The target is a DUF465 domain-containing protein from Enterobacteriaceae.

Target sequence: MFPEYRVLISRLKKENTRFAALFHEHNILDADIKKREMLAGFSDAETETLKKKKLQIKDALYRILKSYDTEK

Starting binder: HNDDDLDLSDADILDMLQFYNSELRDAIGNPRRFREGRRGIREFLEEVASAGKLSQARALVAALRRSPFSKDRRMILEMFEDMIDEIEAAQ

Predicted structure:
């Protein structure tokens, strides 16, 4: 899904404050989801909400990456 | 300038390892997507190796493995270690 953007991701993490914040938030949410899945042994409603938020952040990251392709 | 090779900090490497661990975990059950994610992390680790920082990536993967993760996420981290070994051996 993101392999064609590897170099752009690395660059934007350093050069675009919004992209960096979204990338960081994705990783924080993913870590929280990991802990909840380990402890609960099943997914509860709060974990499902976090998963949806993580997917929304990934979509926002993808839209930013695509905007750099389109603006060429 | 060769300084671009030295901009790859431990925090940057850690962020990318965590991102691809998540991507590959999400791609379980989708072989095409899993293969694409696997390719992405290998390309990143090859760039880390070109920057002379492969040992740092290995240490960060080891640190991530000490955290309690599901079996699937741990298997993916083991795959990262295998990739690092392969890249190092090819140099």
């Amino acid at each position: 899904m993101f392999p064609e953007y590897r170099v752009l991701i690395s660059r934007l993490k350093k050069e675009n404050t919004r992209f960096a914040a979204l990338f960081h938030e994705h990783n924080i949410l993913d870590a929280d989801i990991k802990k909840r899945e380990m402890l609960a042994g099943f997914s509860d409603a709060e974990t499902e909400t976090l998963k949806k938020k993580k997917l929304q952040i990934k979509d926002a990251l993808y839209r930013i990456l695509k905007s750099y392709d389109t603006e060429k | 300038h060769n300084d671009d090779d030295l901009d790859l900090s431990d925090a940057d490497i850690l962020d990318m390892l965590q991102f691809y661990n998540s991507e590959l975990r999400d791609a379980i059950g989708n072989p095409r997507r899993f293969r694409e994610g696997r390719r992405g992390i290998r390309e990143f680790l090859e760039e880390v190796a070109s920057a002379g920082k492969l040992s740092q990536a290995r240490a960060l993967v080891a640190a991530l493995r000490r955290s309690p993760f599901s079996k699937d996420r741990r298997m993916i981290l083991e795959m990262f270690e295998d990739m690092i070994d392969e890249i190092e051996a090819a140099q």

Every structure and outcome here is a computed prediction, with no measured affinity behind it.

## Step 1: Phe19, Glu36 and Phe44

Tyrosine in place of the binder's Phe19, tryptophan in place of Glu36 and alanine in place of Phe44 together severely compromise predicted affinity. In the starting design, our baseline, Phe19 rests against the target's Phe2, Phe23 and His26. Glu36 touches the target's Pro3 and hydrogen-bonds to its Met1 backbone, while Phe44 leans on its Arg6. The variant has no reliable placement, and the blame cannot be divided among the mutations.

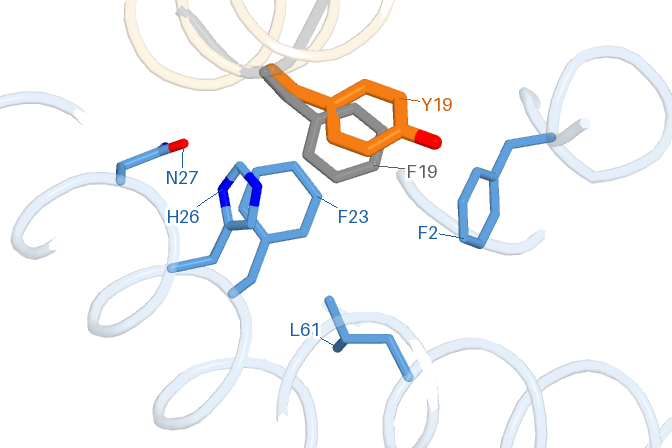
Tyrosine in place of Phe19, overlaid on the baseline pose near Phe2, Phe23 and His26, with the old side chain gray, the new one orange and target residues blue. Only one of the repeated predictions is pictured each time, with dashes for its possible hydrogen bonds; a bond that most other predictions lack is treated as absent in the text.

## Step 2: Phe19, Tyr20 and Glu23

Think of leucine in place of both Phe19 and Tyr20, with arginine in place of Glu23, as a large downgrade to predicted binding. Tyr20 only grazes the target's Phe2 and Arg6, but Glu23 forms a salt bridge with its Lys58. Arginine would turn that attraction into repulsion, though the simultaneous loss of aromatic rings could also explain why no convincing complex emerges.

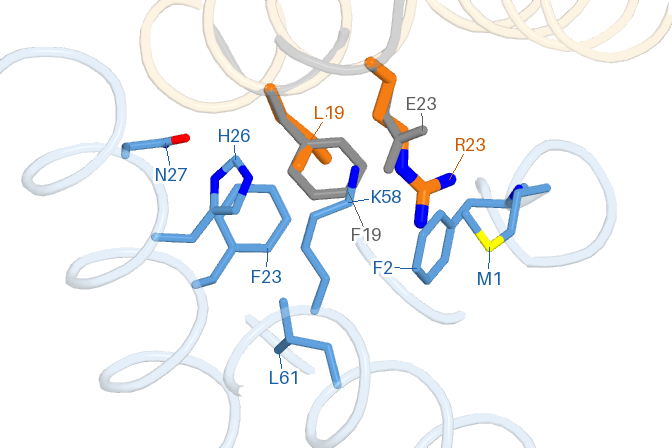
Leucine in place of Phe19 and arginine in place of Glu23, overlaid on the baseline pose near the target's Phe2, Phe23, His26 and Lys58.

## Step 3: Glu23, Arg33 and Glu43

With tyrosine in place of Glu23, threonine in place of Arg33 and aspartate in place of Glu43, the modelled complex weakens. Glu43 only brushes the target's Pro3 and Arg6. Removing Arg33 takes a positive charge away from the target's Lys58, which sounds helpful, but tyrosine cannot keep the salt bridge to that same lysine. The pose is uncertain, so the new contacts are unknown.

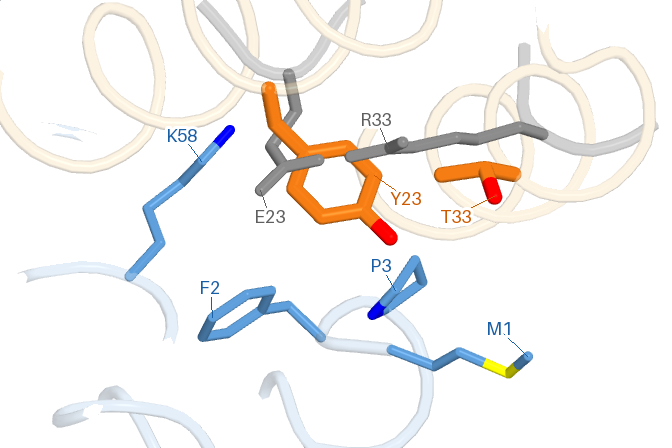
Tyrosine in place of Glu23 and threonine in place of Arg33, with the target's Met1, Phe2, Pro3 and Lys58.

## Step 4: Glu23

For leucine in place of Glu23, the model expects binding to fall sharply. This mutation comes alone, and it is enough to leave the binder without a dependable pose. Leucine is roughly glutamate's size but uncharged, so the likely cause is the lost pairing with the target's Lys58.

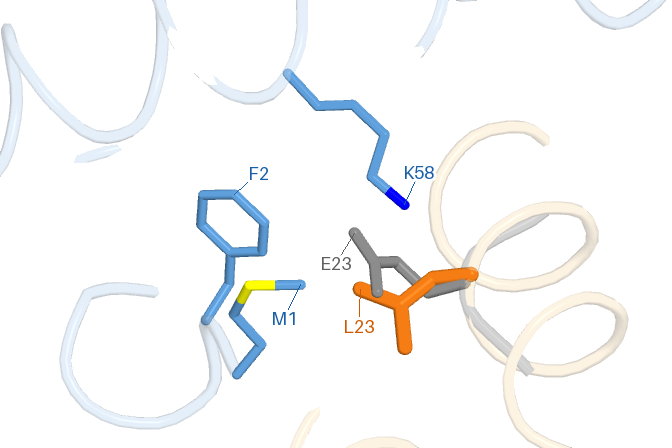
Leucine in place of Glu23, overlaid on the baseline pose near the target's Met1, Phe2 and Lys58.

## Step 5: Phe19

Next is leucine in place of Phe19, on its own. Predicted verdict: a badly impaired binder. Phenylalanine lays a broad, flat ring against the target's Phe2, Phe23 and His26, and with leucine no trustworthy pose remains. Being hydrophobic is apparently not enough here; this aromatic patch seems to need the ring's size and shape.

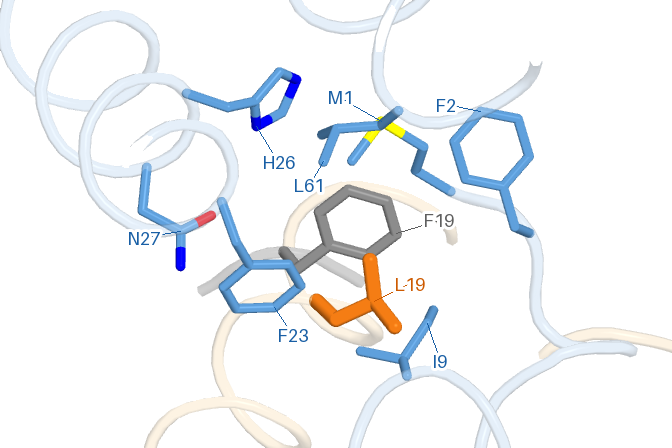
Leucine in place of Phe19, with the target's Phe2, Ile9, Phe23, His26 and Leu61.

## Step 6: Asp12, Glu23 and Arg33

Glutamate in place of Asp12, methionine in place of Glu23 and lysine in place of Arg33 jointly cut predicted affinity steeply. The binder again finds no clear placement. The mutations at 12 and 33 preserve charge, including the acid that pairs with the target's Lys13. Methionine gives up the bridge to the target's Lys58, making it the main suspect in light of step 4.

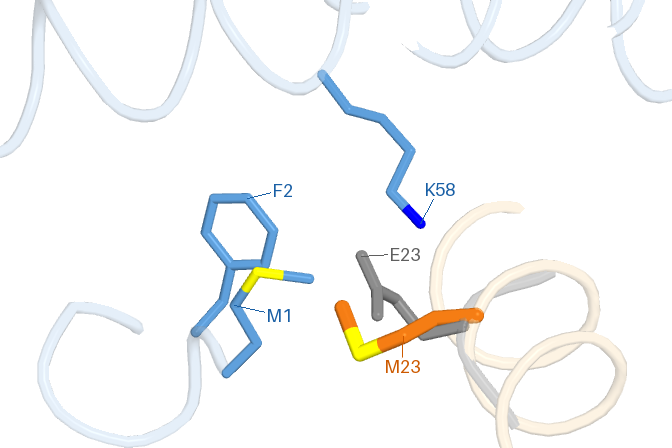
Methionine in place of Glu23, overlaid on the baseline pose near the target's Met1, Phe2 and Lys58.

## Step 7: Asp15

Think of glutamate in place of Asp15 as an upgrade to predicted binding. Like aspartate, it forms a salt bridge with the target's Lys13, touches Phe23 and makes a backbone hydrogen bond to Asn27. Elsewhere, the binder's Arg39 now meets the target's Pro3. The contacts change little, but the extra carbon may let the acid reach its lysine more comfortably. This variant becomes the baseline.

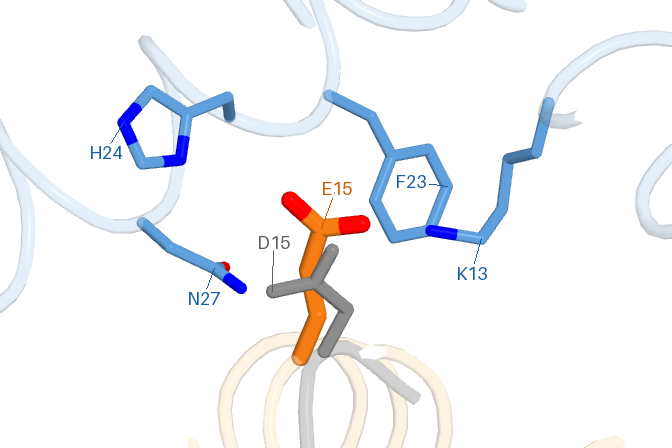
Glutamate in place of Asp15, with the target's Lys13, Phe23, His24 and Asn27.

## Step 8: Phe44

Owing to isoleucine in place of Phe44, the predicted complex weakens. In the current baseline, Phe44 only skims the target's Arg6. Isoleucine sits more closely against it, and the binder's Glu15 gains packing on the target's Lys13 and a hydrogen bond to its His24. Those gains do not explain the decline, and Phe44 stays.

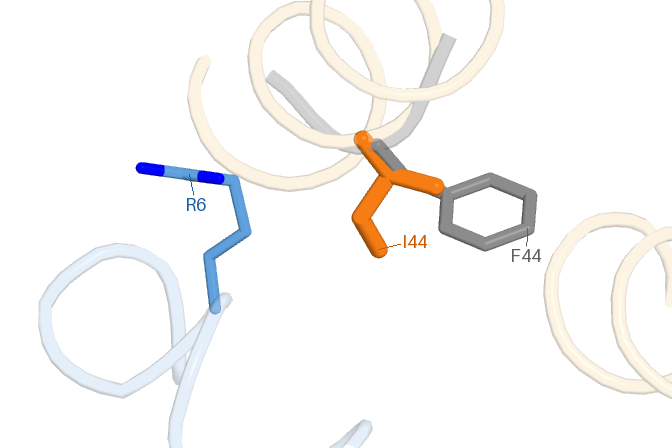
Isoleucine in place of Phe44, beside the target's Arg6.

## Step 9: Glu15

For arginine in place of Glu15, the model expects a steep fall in binding. Glutamate pairs with the target's Lys13, whereas arginine would confront that lysine with another positive charge. The variant cannot be placed with any certainty, plausibly because of this reversal.

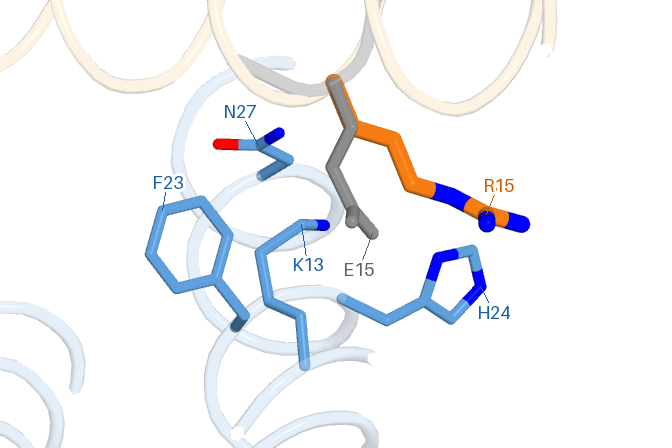
Arginine in place of Glu15, overlaid on the baseline pose near the target's Lys13, Phe23, His24 and Asn27.

## Step 10: Glu47

Here the mutation is threonine in place of Glu47, and the computed verdict is a severely impaired binder. Glu47, on the binder's second helix, makes a salt bridge with the target's Arg6. Threonine is short and neutral, and the model no longer settles on a pose, suggesting that this charge pair helps anchor the helix.

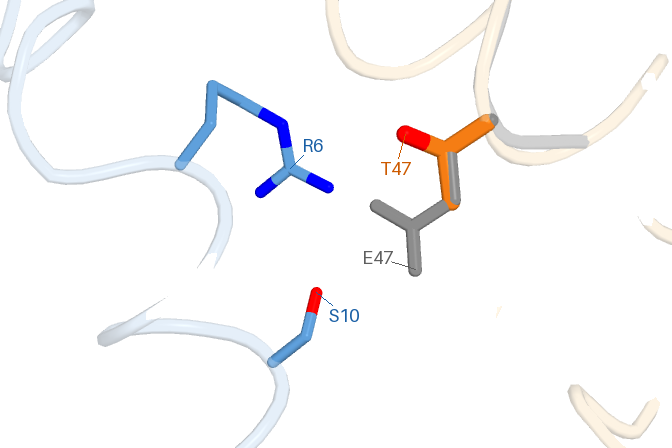
Threonine in place of Glu47, overlaid on the baseline pose near the target's Arg6 and Ser10.

## Step 11: Arg39, Phe44 and Glu47

Leucine in place of Arg39, tyrosine in place of Phe44 and leucine in place of Glu47 together greatly reduce predicted affinity. The original residues touch the target's Pro3, graze its Arg6 and form a salt bridge with that arginine, respectively. No credible pose survives. Losing the acid at 47 could be enough, as step 10 suggests, but the other mutations may contribute.

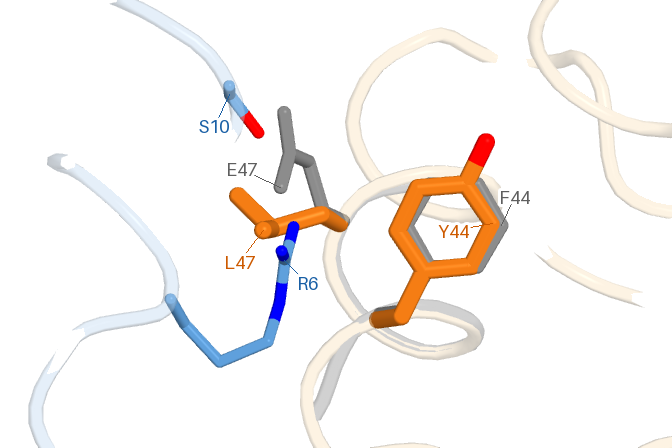
Leucine in place of Glu47 and tyrosine in place of Phe44, overlaid on the baseline pose near the target's Arg6 and Ser10.

## Step 12: Met16

Tryptophan in place of Met16 counts as a downgrade to predicted binding. Methionine nestles against the target's Ile9 and Phe23. Tryptophan keeps Ile9 but trades Phe23 for Arg6, and the binder's Arg39 loses touch with the target's Pro3. A slim, flexible side chain probably fits this hydrophobic spot better than a bulky, rigid one.

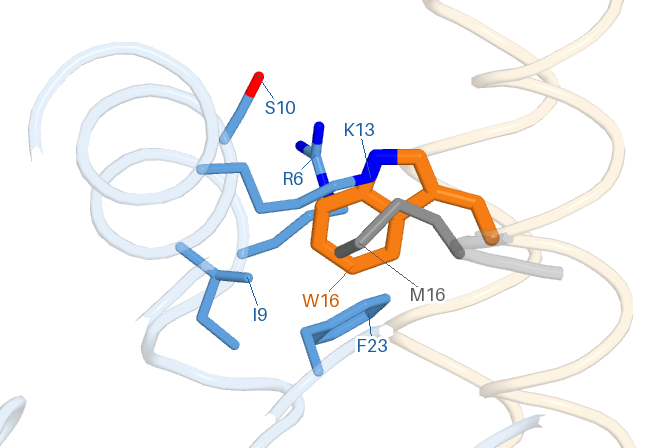
Tryptophan in place of Met16, with the target's Arg6, Ile9, Ser10, Lys13 and Phe23.

## Step 13: Arg73

With glutamine in place of Arg73, the modelled complex stays about as strong as before. Arginine, on the binder's fourth helix, pairs with the target's Asp30 but also lies near its positive Lys54. Glutamine drops both interactions and rests on the target's Lys34, while the binder's Glu15 adds contacts with Lys13 and His24. The lost attraction and the relieved repulsion may roughly cancel. The baseline keeps Arg73.

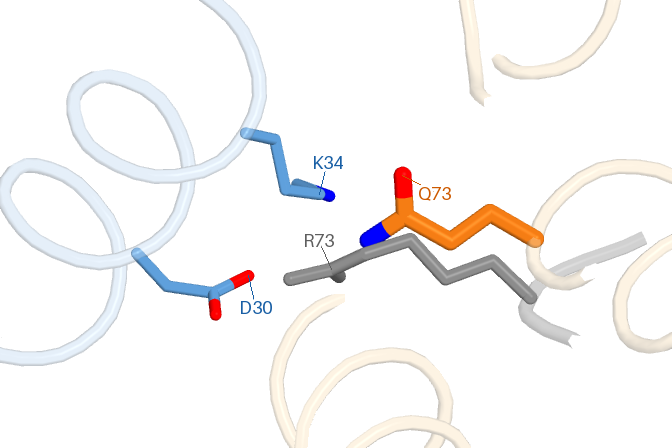
Glutamine in place of Arg73, with the target's Asp30 and Lys34.

## Step 14: Glu15

For valine in place of Glu15, binding is expected to drop heavily. Valine has neither the charge nor the reach to pair with the target's Lys13, and the pose becomes unreliable. Since a neutral residue fares badly here, as a positive one does, the position seems to need an acid.

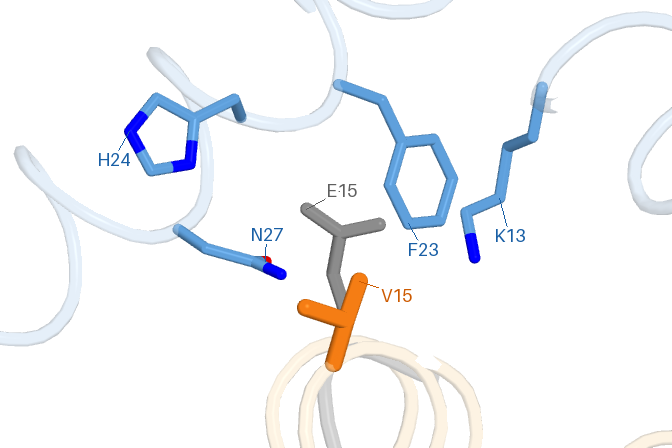
Valine in place of Glu15, overlaid on the baseline pose near the target's Lys13, Phe23, His24 and Asn27.

## Step 15: His1, Asp4 and Glu47

This variant has serine in place of His1, proline in place of Asp4 and aspartate in place of Glu47. Predicted verdict: an improved binder. Positions 1 and 4, in the binder's opening loop, make no lasting target contact before or after. Aspartate preserves the salt bridge with the target's Arg6 and also packs against it. That closer fit may help, though no mutation can be credited alone. All three enter the baseline.

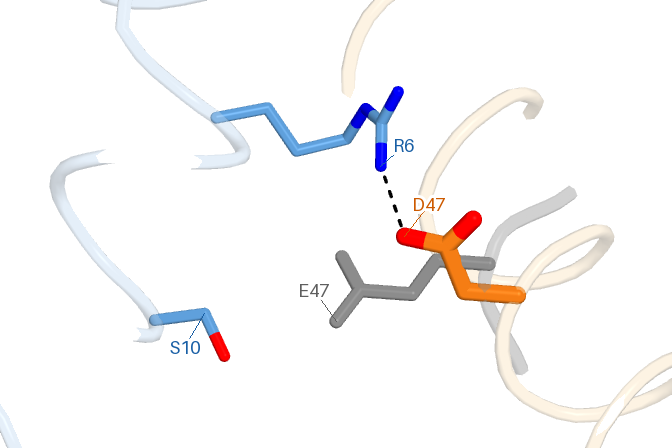
Aspartate in place of Glu47, with the target's Arg6 and Ser10.

## Step 16: Gly37

Asparagine in place of Gly37 boosts predicted affinity. Glycine makes no consistent contact, and asparagine only brushes the target's Pro3, which hardly accounts for the gain. Replacing a flexible glycine may instead steady the binder's second helix. Asn37 joins the baseline.

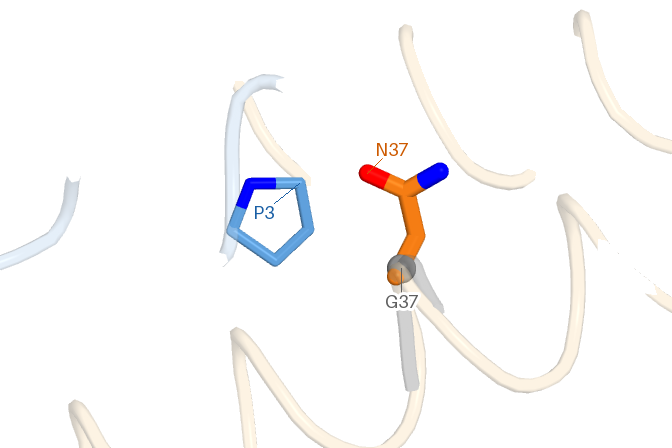
Asparagine in place of Gly37, beside the target's Pro3.

## Step 17: Phe44

Think of valine in place of Phe44 as a major downgrade to modelled binding. Both residues only graze the target's Arg6, yet the binder's distant Asp7 loses its backbone hydrogen bond to the target's Lys14. Valine and isoleucine are both smaller than phenylalanine and branch close to the backbone, so they may support the binder's own helical packing less well.

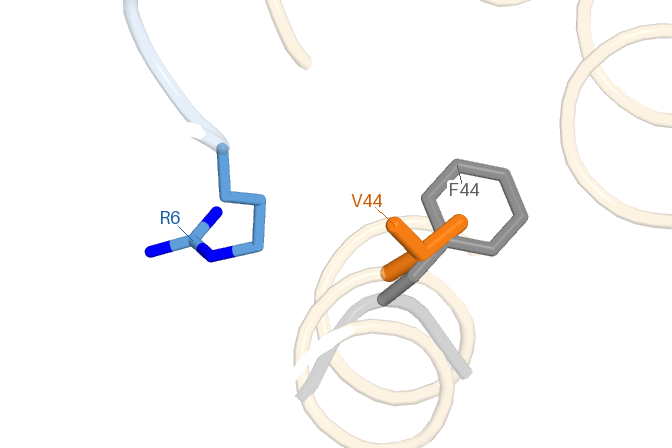
Valine in place of Phe44, beside the target's Arg6.

## Step 18: Glu15, Asn37 and Glu43

Owing to aspartate in place of Glu15, histidine in place of Asn37 and methionine in place of Glu43, the predicted complex weakens greatly. Asp15 keeps the salt bridge with the target's Lys13 but lacks the backbone hydrogen bond to Asn27. His37 touches the target's Met1 and hydrogen-bonds to its backbone. Met43 rests on the target's Pro3 and Arg6, giving up the salt bridge that Glu43 makes with Arg6 in this baseline.

In the binder's opening loop, Asp7 loses its bond to the target's Lys14, while Asp5 meets the target's Arg11 but also nears its like-charged Glu15. The lost polar contacts and the reversal of step 7 may both contribute.

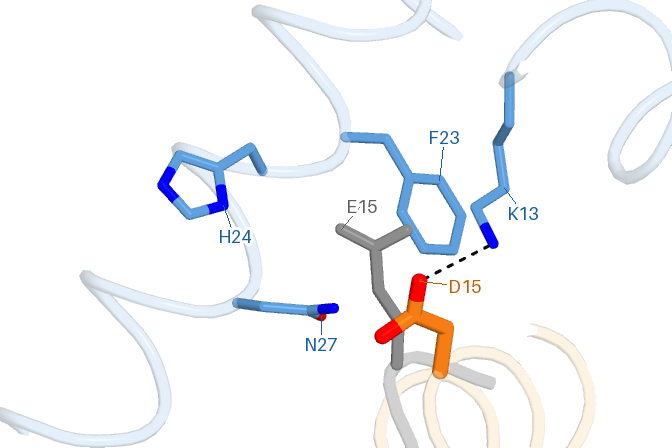
Aspartate in place of Glu15, with the target's Lys13, Phe23, His24 and Asn27.

## What this target wants

The best design is the one from step 16, predicted to bind far better than the start and with a confidently modelled interface. It carries Ser1, Pro4, Glu15, Asn37 and Asp47.

Final binder: SNDPDLDLSDADILEMLQFYNSELRDAIGNPRRFRENRRGIREFLEDVASAGKLSQARALVAALRRSPFSKDRRMILEMFEDMIDEIEAAQ

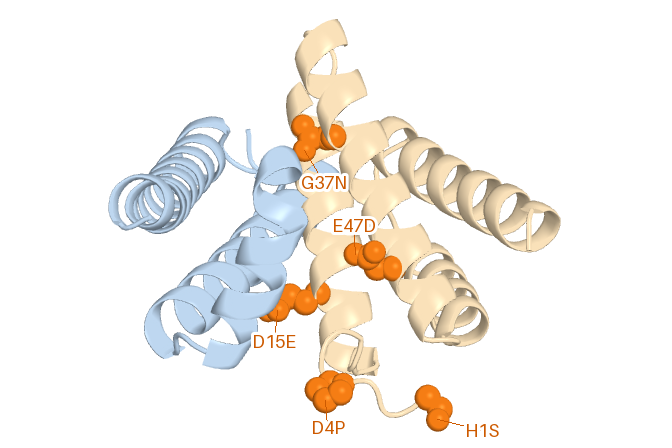
The final complex, with the target pale blue, the binder pale orange and side chains that differ from the start as orange spheres.

The predictions favor a hydrophobic center ringed by acids. On the binder's first helix, Phe19 supplies an aromatic ring for the target's Phe2, Phe23 and His26, and Met16 a flexible chain for its Ile9 and Phe23. Around them, position 15 needs an acid for the target's Lys13, preferably glutamate, and position 23 needs one for Lys58. Position 47 needs an acid for the target's Arg6, with aspartate in the best design.

Other contacts in the final model are never tested alone. The binder's Asp12 pairs with Lys13, Asp26 with Lys54 and Lys58, and Glu43 with Arg6. Its Ser22 hydrogen-bonds to Asp30 and Lys54, Phe69 rests on Lys34, and Pro4 and Asp7 make backbone hydrogen bonds to Lys14.

The predictions also favor keeping Phe44 and choosing asparagine over glycine at 37, although both touch the target only lightly, while Arg73 can give way to glutamine. They argue against removing the negative charge at 15, 23 or 47, shrinking Phe19 to leucine, enlarging Met16 to tryptophan, or putting valine or isoleucine at 44.